What a nanobody needs to bind one helical patch

The most distinctive residue of this site is a glycine in a helix: it has no side chain, so a partner can come close to the helix there. It belongs to a DUF2007 domain-containing protein from Urinicoccus, and the binder is a nanobody. Nothing here comes from the bench: the structures and the binding outcomes alike are computed, and whether any design really binds is unknown.

Target sequence: MEELIFLINVYSDLERGIATVALEDAGIPYSLKDYESGNYMRLLTGSSIYGCEIDVAPEDYDRAVEVVMTVLGPGIFEKQNQ
Starting nanobody: QVQLVESGGGSVQAGGSLRLSCVASGDTSSIKFYGWFRQAPGKEREGVAALVTRDGRTYYADSVKGRFTVSLDNAKNTVYLQMNSLKPEDTALYYCAAYAVDREYGSGPVPYLYWGQGTQVTVSA

A model of the two together, with the target as the first chain:
Amino acid sequence: MEELIFLINVYSDLERGIATVALEDAGIPYSLKDYESGNYMRLLTGSSIYGCEIDVAPEDYDRAVEVVMTVLGPGIFEKQNQ
Amino acid sequence: QVQLVESGGGSVQAGGSLRLSCVASGDTSSIKFYGWFRQAPGKEREGVAALVTRDGRTYYADSVKGRFTVSLDNAKNTVYLQMNSLKPEDTALYYCAAYAVDREYGSGPVPYLYWGQGTQVTVSA
């Protein structure tokens, strides 16, 4: 297993589902990490999932960003920095 | 190119049901998933449901799980959203979307998300 780096956090089953489908379609290997307890609490959660991290290989990062921005919109990356 | 046309929106009382339809045309074989999105006035567009065309996997926003069902009639290239137990907070303009890889661009596949024009759903208390 090559080293993977952080791509994005997703906070709903829908976000995780469409992001991973798009990565799979692009042929980009990824891994998922669940935030069981979560280090970040949303003020009001509409999700049964506290958060899930998607990681990719460094060589795939730029392609993965393009794919995720297509399906989730560029604002998803802005949320990551908050 | 893919074109999407939604229909089935309308007004309903809380607790009621509606079924939205979205007919896809054009290069529909390139579609990897269909999605339903919605946008309430003054809010950002949010995802509601998605269906993967290859294997039928479905995903839902937590706010609609158990109430909404997405389905696909592949022969008619029509995706549906069955909305049950509707709440006033479901009021929004609902958009059909299709994620595709567009080979017409040239030297390689380019991912693209196609959108319909939207259909209004209004749920009164």

Numbering runs straight along each chain as shown. The glycine is Gly17 of the target. Around it the target offers hydrophobic Leu14, Ile18, Val21 and Val71, along with acidic Asp13, Glu24 and Asp25. On the starting nanobody, Tyr59 in CDR2 meets Leu14 and Gly17, while Tyr99 in CDR3 meets Ala22, Thr70 and Val71. Each round tests substitutions on the baseline, meaning the best design so far.

1. Q: Give a verdict on Arg57Lys in CDR2 with Asp102Thr in CDR3: tighter, looser, or same predicted binding?
A: About the same, so the baseline stays as it is. Arg57 forms a salt bridge with the target's Glu24, and Lys57 makes no steady contact. Residue 102 touches nothing steadily before or after. Binder Tyr59 also reaches the target's Asp13, while Asp62 loses its packing against Ser47. The tie suggests that the salt bridge from position 57 adds little here.

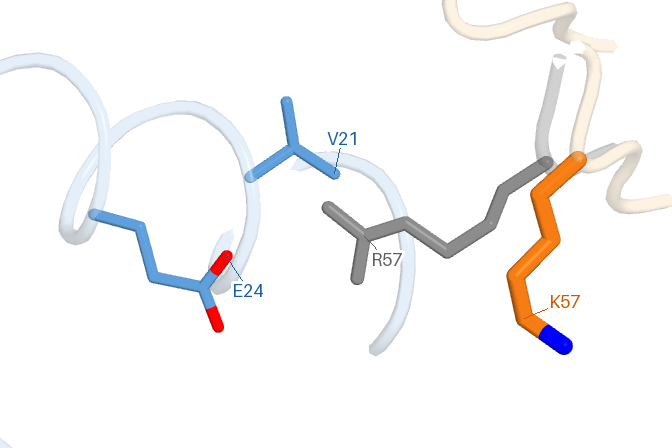
Arg57Lys beside the target's Val21 and Glu24, with the old side chain gray, the new one orange and target residues blue. Only one of the repeated predictions is pictured each time, with dashes for its possible hydrogen bonds; a bond that most other predictions lack is treated as absent in the text.

2. Q: After Ala50Trp and Tyr59Lys, both in CDR2, is the predicted binding going down?
A: Yes, a long way down, and neither is kept. In the baseline, Ala50 lightly touches the target's Leu14 and Ile18, and Tyr59 rests on Leu14 and Gly17. With both changed, the model no longer settles on a reliable way to dock. A likely reason is that a bulky Trp and a charged Lys both suit this close, largely hydrophobic surface poorly, though the pair can't be separated.

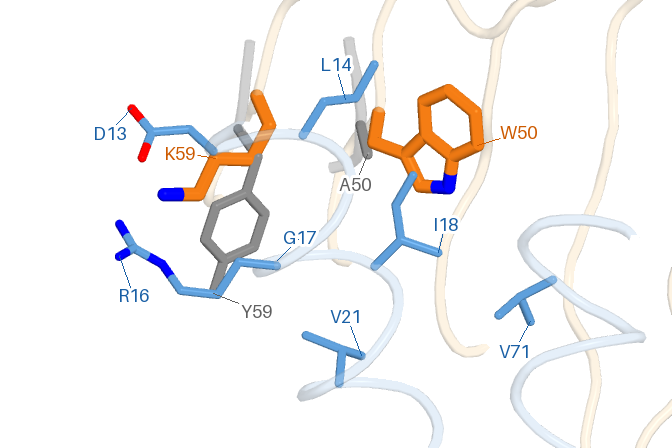
Tyr59Lys and Ala50Trp near the target's Leu14, Gly17, Ile18 and Val21.

3. Q: Assuming the variant with Tyr112Glu and Leu113Met, both in CDR3, were built, would it be expected to beat the baseline?
A: Most likely, yes; it is predicted to bind better, and both substitutions carry forward. Leu113 sits against the target's Thr70, and Met113 covers Thr70 and Val71. Residue 112 only grazes Thr70, as Tyr or as Glu. Asp62 loses its packing on Ser47. The long, hydrophobic Met probably suits Val71, but the gain belongs to the pair.

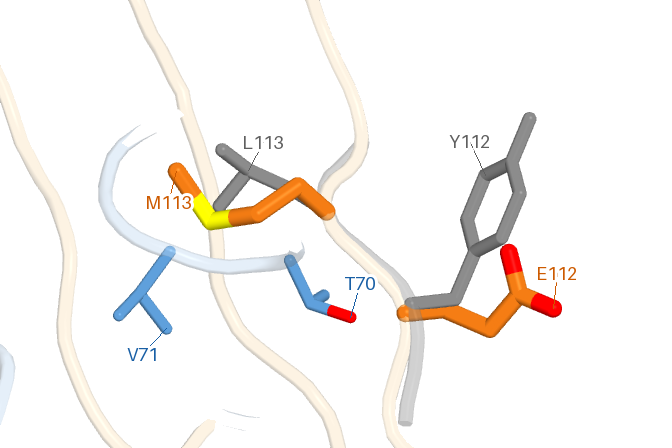
Leu113Met and Tyr112Glu beside the target's Thr70 and Val71.

4. Q: Tag the variant with Phe33Tyr in CDR1 and Tyr59Phe in CDR2 with one of: better, worse, tie.
A: Worse, by prediction, so the baseline keeps Phe33 and Tyr59. Yet the contacts mostly hold or grow. Tyr33 still meets the target's Ile18 and Val71 and adds a hydrogen bond to the backbone of Val71. Phe59 keeps Asp13, Leu14 and Gly17 and adds Val21. Binder Arg54 gains a salt bridge with Glu24, while Glu44 loses one with Lys79. These contacts do not clearly explain the drop.

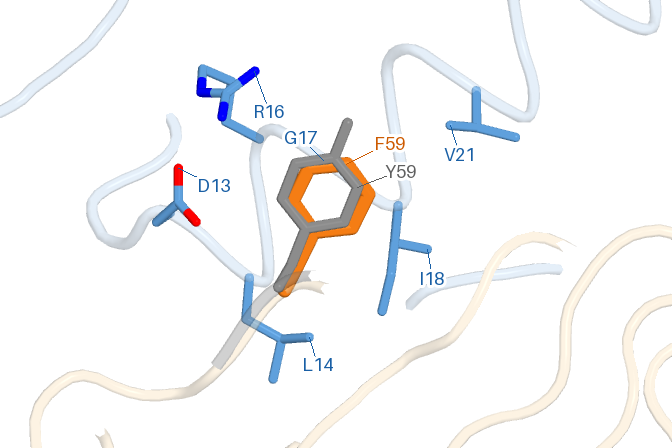
Tyr59Phe near the target's Asp13, Leu14, Gly17 and Val21.

5. Q: Briefly: Tyr59Val in CDR2 plus Met113Ser in CDR3, and predicted binding?
A: Impairs it badly, and neither is kept. Tyr59 lies on the target's Asp13, Leu14 and Gly17, and Met113 on Thr70 and Val71. After the change, no dependable docked arrangement emerges. Both new side chains are smaller, so lost hydrophobic contact is a fair guess, but the round cannot say which matters more.

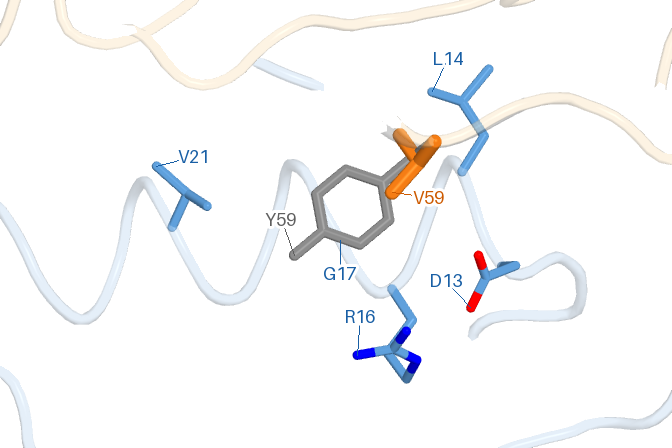
Tyr59Val, laid onto the earlier design's pose, near the target's Asp13, Leu14 and Gly17.

6. Q: Classify the predicted effect of Val52Trp and Arg57Asn, both in CDR2, as increased, decreased, or unchanged binding.
A: Decreased, and strongly; the baseline stands. Trp52 still meets the target's Val21, as Val52 does, while Asn57 gives up the salt bridge with Glu24. Elsewhere, binder Ala50 now rests on Ile18 and Lys65 pairs with Asp13, but Glu44 loses Lys79. Arg57Lys also gives up the Glu24 bridge and merely ties in Round 1, so the bulk of Trp52 is the likelier problem, though not a proven one.

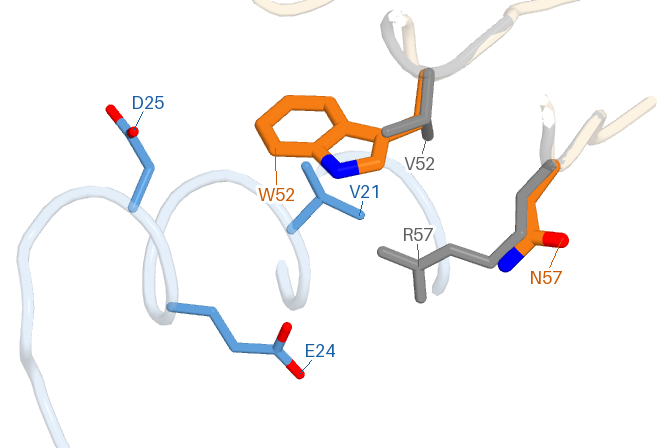
Val52Trp and Arg57Asn beside the target's Val21, Glu24 and Asp25.

7. Q: Give a verdict on Ala50Glu in CDR2 with Tyr99Asn in CDR3: tighter, looser, or same predicted binding?
A: Much looser, so neither is adopted. Glu50 actually gains contact, lying against the target's Ile18 and hydrogen bonding to its backbone. Tyr99, however, covers Ala22, Thr70 and Val71, whereas Asn99 only brushes Ala22 and Asp25. Binder Phe33 also loses Ile18, despite new contacts from Arg54, Tyr105 and Pro109 to Glu24, Glu66 and Arg63. Small, polar Asn probably cannot replace an aromatic ring here.

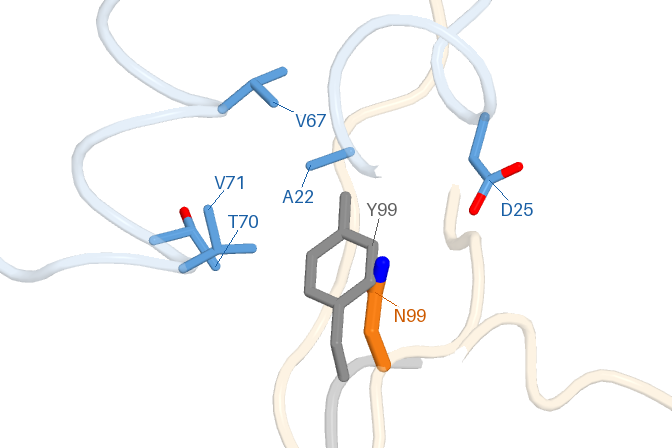
Tyr99Asn near the target's Ala22, Asp25, Thr70 and Val71.

8. Q: After Lys32Ala in CDR1 and Tyr99Phe, Val101Ser and Asp102Glu in CDR3, is the predicted binding going down?
A: No, it goes up instead, and all four carry forward. Phe99 keeps the target's Ala22, Thr70 and Val71 and adds Asp25. Ser101 hydrogen bonds to Asp25, including through its own backbone, where Val101 makes no steady contact. Ala32 still touches Asp25, and residue 102 remains without steady contact. Binder Arg54 now pairs with Glu24 and Pro111 reaches Glu66 and Val67, while Glu44 loses Lys79 and Met113 loses Thr70. Polar Ser beside charged Asp25 is a sensible match, but the four are not tested apart.

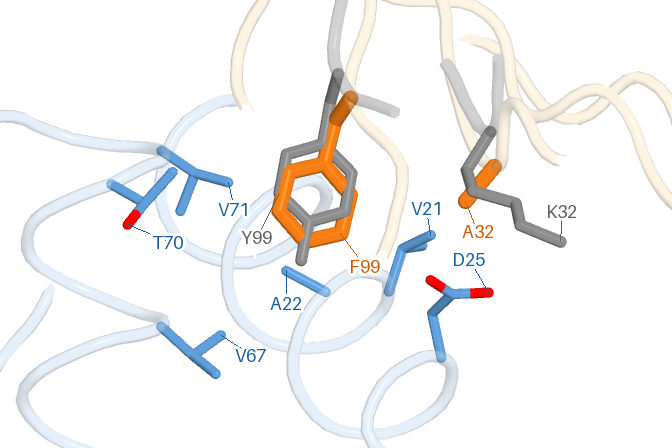
Tyr99Phe and Lys32Ala near the target's Ala22, Asp25, Thr70 and Val71.

9. Q: Assuming the variant with Ala50Leu and Arg54Lys in CDR2, and Ser101Trp and Pro111Met in CDR3, were built, would it be expected to beat the baseline?
A: Probably not; it is predicted to fall far short, and none of the four is kept. The baseline has Arg54 paired with the target's Glu24, Ser101 bonded to Asp25, and Pro111 against Glu66, Val67 and Thr70. The variant gives no trustworthy docked arrangement. Extra bulk, above all from Trp101, may be to blame, but four changes at once leave that open.

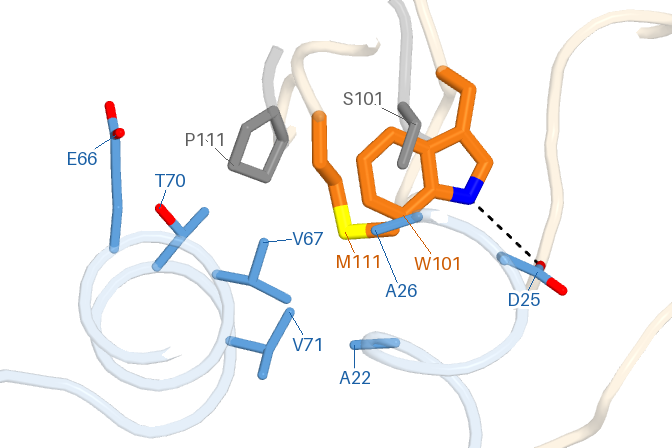
Ser101Trp and Pro111Met near the target's Asp25, Glu66, Val67 and Thr70.

10. Q: Tag the variant with Gly108Glu and Glu112Thr, both in CDR3, with one of: better, worse, tie.
A: Better, by prediction, and both join the baseline. Glu108 lightly touches the target's Arg63, where Gly108 makes no steady contact. Thr112 grazes Thr70 much as Glu112 does. The salt bridge between binder Glu44 and the target's Lys79 returns. Opposite charges at Glu108 and Arg63 may help a little, but the pair shares the credit.

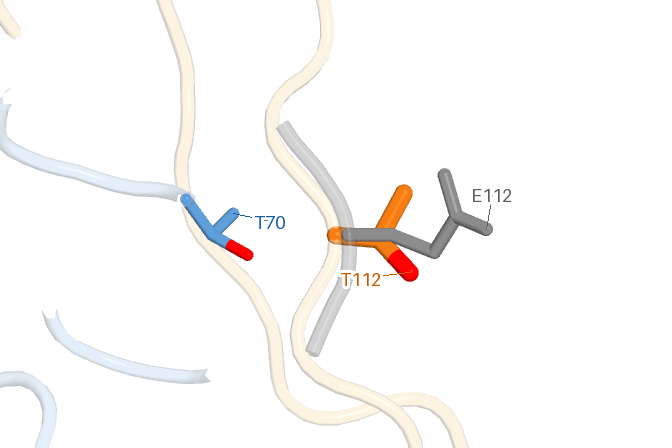
Glu112Thr beside the target's Thr70.

11. Q: Briefly: Ala50Asn and Tyr59Asn, both in CDR2, and predicted binding?
A: Impairs it severely, so both are dropped. Asn50 touches the target's Leu14 and Ile18 more fully than Ala50 does. Asn59 keeps Leu14 and gains Asp13 but loses Gly17, and binder Glu44 loses Lys79. Polar Asn is probably a poor substitute for Tyr59 against Leu14, though Asn50 may share the blame.

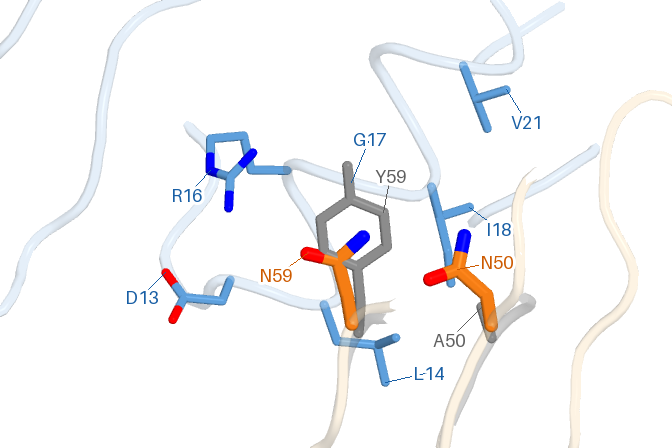
Tyr59Asn and Ala50Asn near the target's Asp13, Leu14, Gly17 and Ile18.

12. Q: Classify the predicted effect of Tyr59Val in CDR2 and Phe99Gln in CDR3 as increased, decreased, or unchanged binding.
A: Decreased, by a wide margin; the baseline is unchanged. Val59 keeps the target's Leu14 but loses Gly17. Gln99 gains a hydrogen bond to Asp25 and keeps Val71, yet gives up Ala22 and Thr70. Ala50 now rests on Ile18, and Glu44 loses Lys79. The new hydrogen bond probably does not repay the lost hydrophobic contact, which shrinks at both positions.

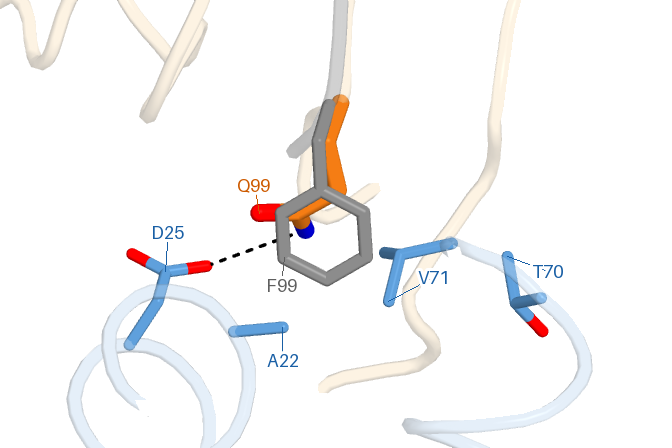
Phe99Gln near the target's Ala22, Asp25, Thr70 and Val71.

13. Q: Give a verdict on Arg54Gly in CDR2 with Met113Arg in CDR3: tighter, looser, or same predicted binding?
A: Far looser, and neither is kept. Gly54 cannot form Arg54's salt bridge with the target's Glu24. Arg113 hydrogen bonds to the backbone of Thr70 but leaves Val71, where Met113 sits. Binder Phe99 also loses Ala22 and Asp25, and Glu44 loses Lys79, while Phe33 gains Ala22 and Ala50 gains Ile18. A charged Arg is likely a poor replacement for hydrophobic Met, with the lost salt bridge a second suspect.

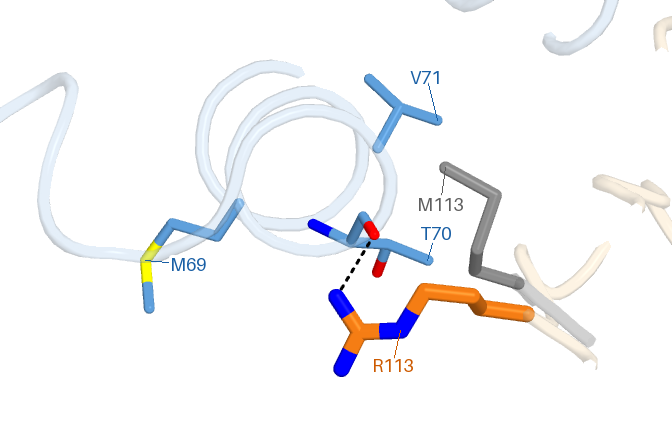
Met113Arg near the target's Met69, Thr70 and Val71.

14. Q: After Ala50Asn in CDR2 and Phe99Leu in CDR3, is the predicted binding going down?
A: Yes, sharply, so the baseline holds. Leu99 keeps the target's Ala22 and Val71 but loses Asp25 and Thr70, while Asn50 rests on Ile18. The binder also loses Glu44's bridge to Lys79, Ser101's backbone hydrogen bond to Asp25 and Pro111's contact with Glu66. Leu is hydrophobic but has no aromatic ring, which may be what position 99 needs; Asn50 clouds the reading.

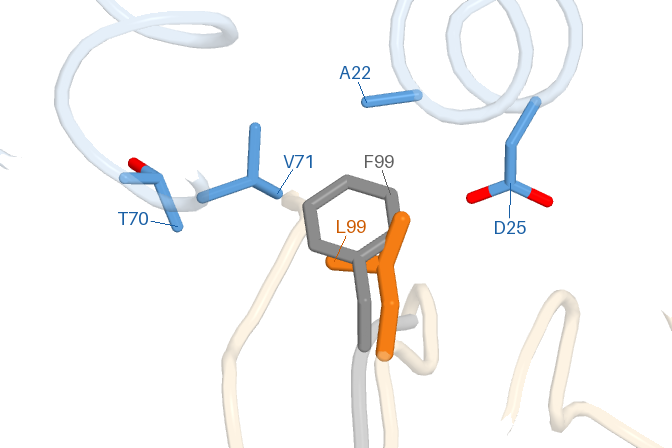
Phe99Leu near the target's Ala22, Asp25, Thr70 and Val71.

15. Q: Assuming the variant with Tyr59Leu in CDR2 and Glu108Phe in CDR3 were built, would it be expected to beat the baseline?
A: Probably not; they'd be about even, and the baseline stays. Leu59 holds the target's Leu14 and Gly17 just as Tyr59 does. Phe108 rests on Arg63, which Glu108 only grazes, yet no overall gain follows. Leu is probably large and hydrophobic enough to stand in for Tyr at position 59.

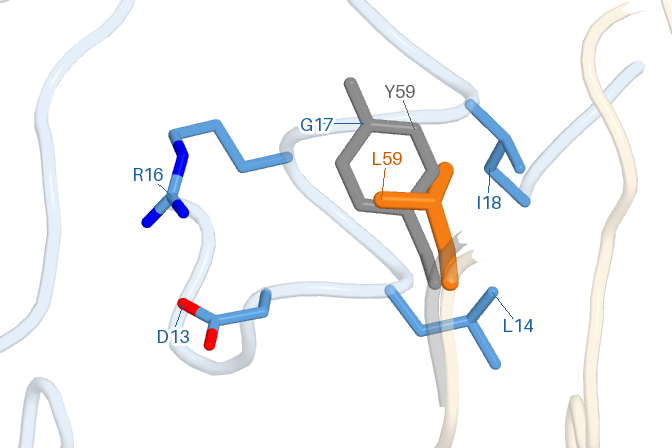
Tyr59Leu near the target's Asp13, Leu14, Gly17 and Ile18.

16. Q: Tag the variant with Phe99Asn and Thr112Asp, both in CDR3, with one of: better, worse, tie.
A: Worse, by prediction, and neither is kept. Asn99 holds only the target's Val71, losing Ala22, Asp25 and Thr70. Asp112 grazes Thr70 as Thr112 does. Binder Arg103 gains a salt bridge with Asp25 and Ala50 gains Ile18, but Ser101 loses its backbone hydrogen bond to Asp25. The lost aromatic contact at 99 is the likeliest cause.

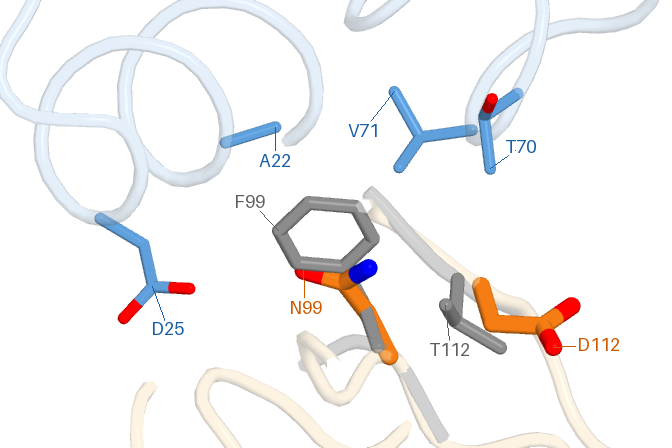
Phe99Asn and Thr112Asp near the target's Ala22, Asp25, Thr70 and Val71.

17. Q: Briefly: Ser101Arg and Pro111Val, both in CDR3, and predicted binding?
A: Impairs it heavily, so both are rejected. Arg101 still lies on the target's Asp25, forming a salt bridge and a hydrogen bond to its backbone, but Ser101's own backbone hydrogen bond is gone. Val111 only skims Ala26, Val67 and Thr70, where Pro111 sits firmly on Glu66, Val67 and Thr70. The weaker contact at 111 may outweigh the new charge pairing, though the two are not separated.

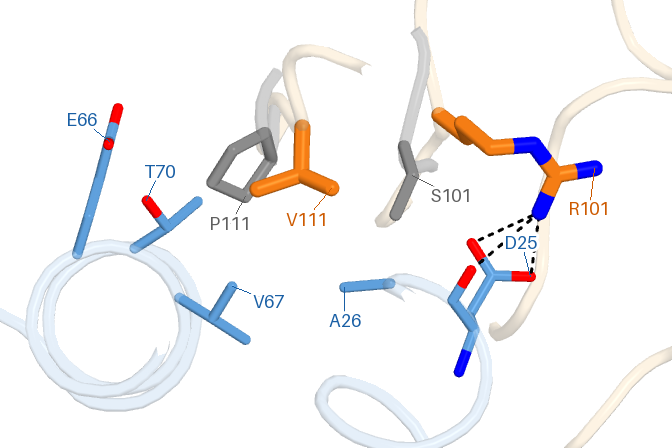
Pro111Val and Ser101Arg near the target's Asp25, Glu66, Val67 and Thr70.

Q: Which design ends up best?
A: The baseline set in Round 10, predicted to bind far better than the starting nanobody. It carries Lys32Ala, Tyr99Phe, Val101Ser, Asp102Glu, Gly108Glu, Tyr112Thr and Leu113Met.

Final nanobody: QVQLVESGGGSVQAGGSLRLSCVASGDTSSIAFYGWFRQAPGKEREGVAALVTRDGRTYYADSVKGRFTVSLDNAKNTVYLQMNSLKPEDTALYYCAAFASEREYGSEPVPTMYWGQGTQVTVSA

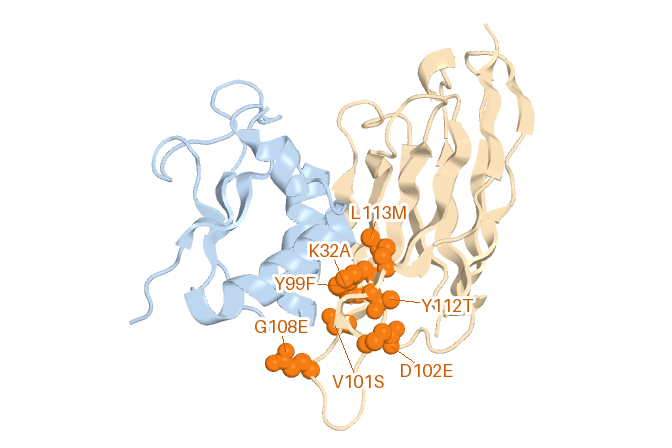
The whole final complex, target pale blue and binder pale orange, with the side chains that differ from the start as orange spheres.

Q: What does this target want from a binder?
A: The predictions favor an aromatic side chain at binder position 99, over the target's Ala22, Thr70 and Val71. Phe sits in the best design, and Asn, Gln and Leu all come with losses. At position 59, against Leu14 and Gly17, Tyr works and Leu appears to match it; Lys, Val and Asn accompany large drops, and Phe remains unclear. Position 113 favors hydrophobic Met near Val71, over Ser or Arg.

Q: Which smaller or polar positions matter?
A: Ser101 suits Asp25 and Pro111 suits the stretch from Glu66 to Thr70, though their replacements are only tested alongside other changes. Arg54 offers a salt bridge to Glu24, while the one from Arg57 looks dispensable. Ala50 and Val52 are best left small: Trp, Glu, Leu and Asn at 50, and Trp at 52, all appear in much weaker variants, though never alone.

Q: What should a designer avoid?
A: The predictions advise against trading hydrophobic cover for a single new polar contact. Several variants gain a hydrogen bond or salt bridge and still lose ground.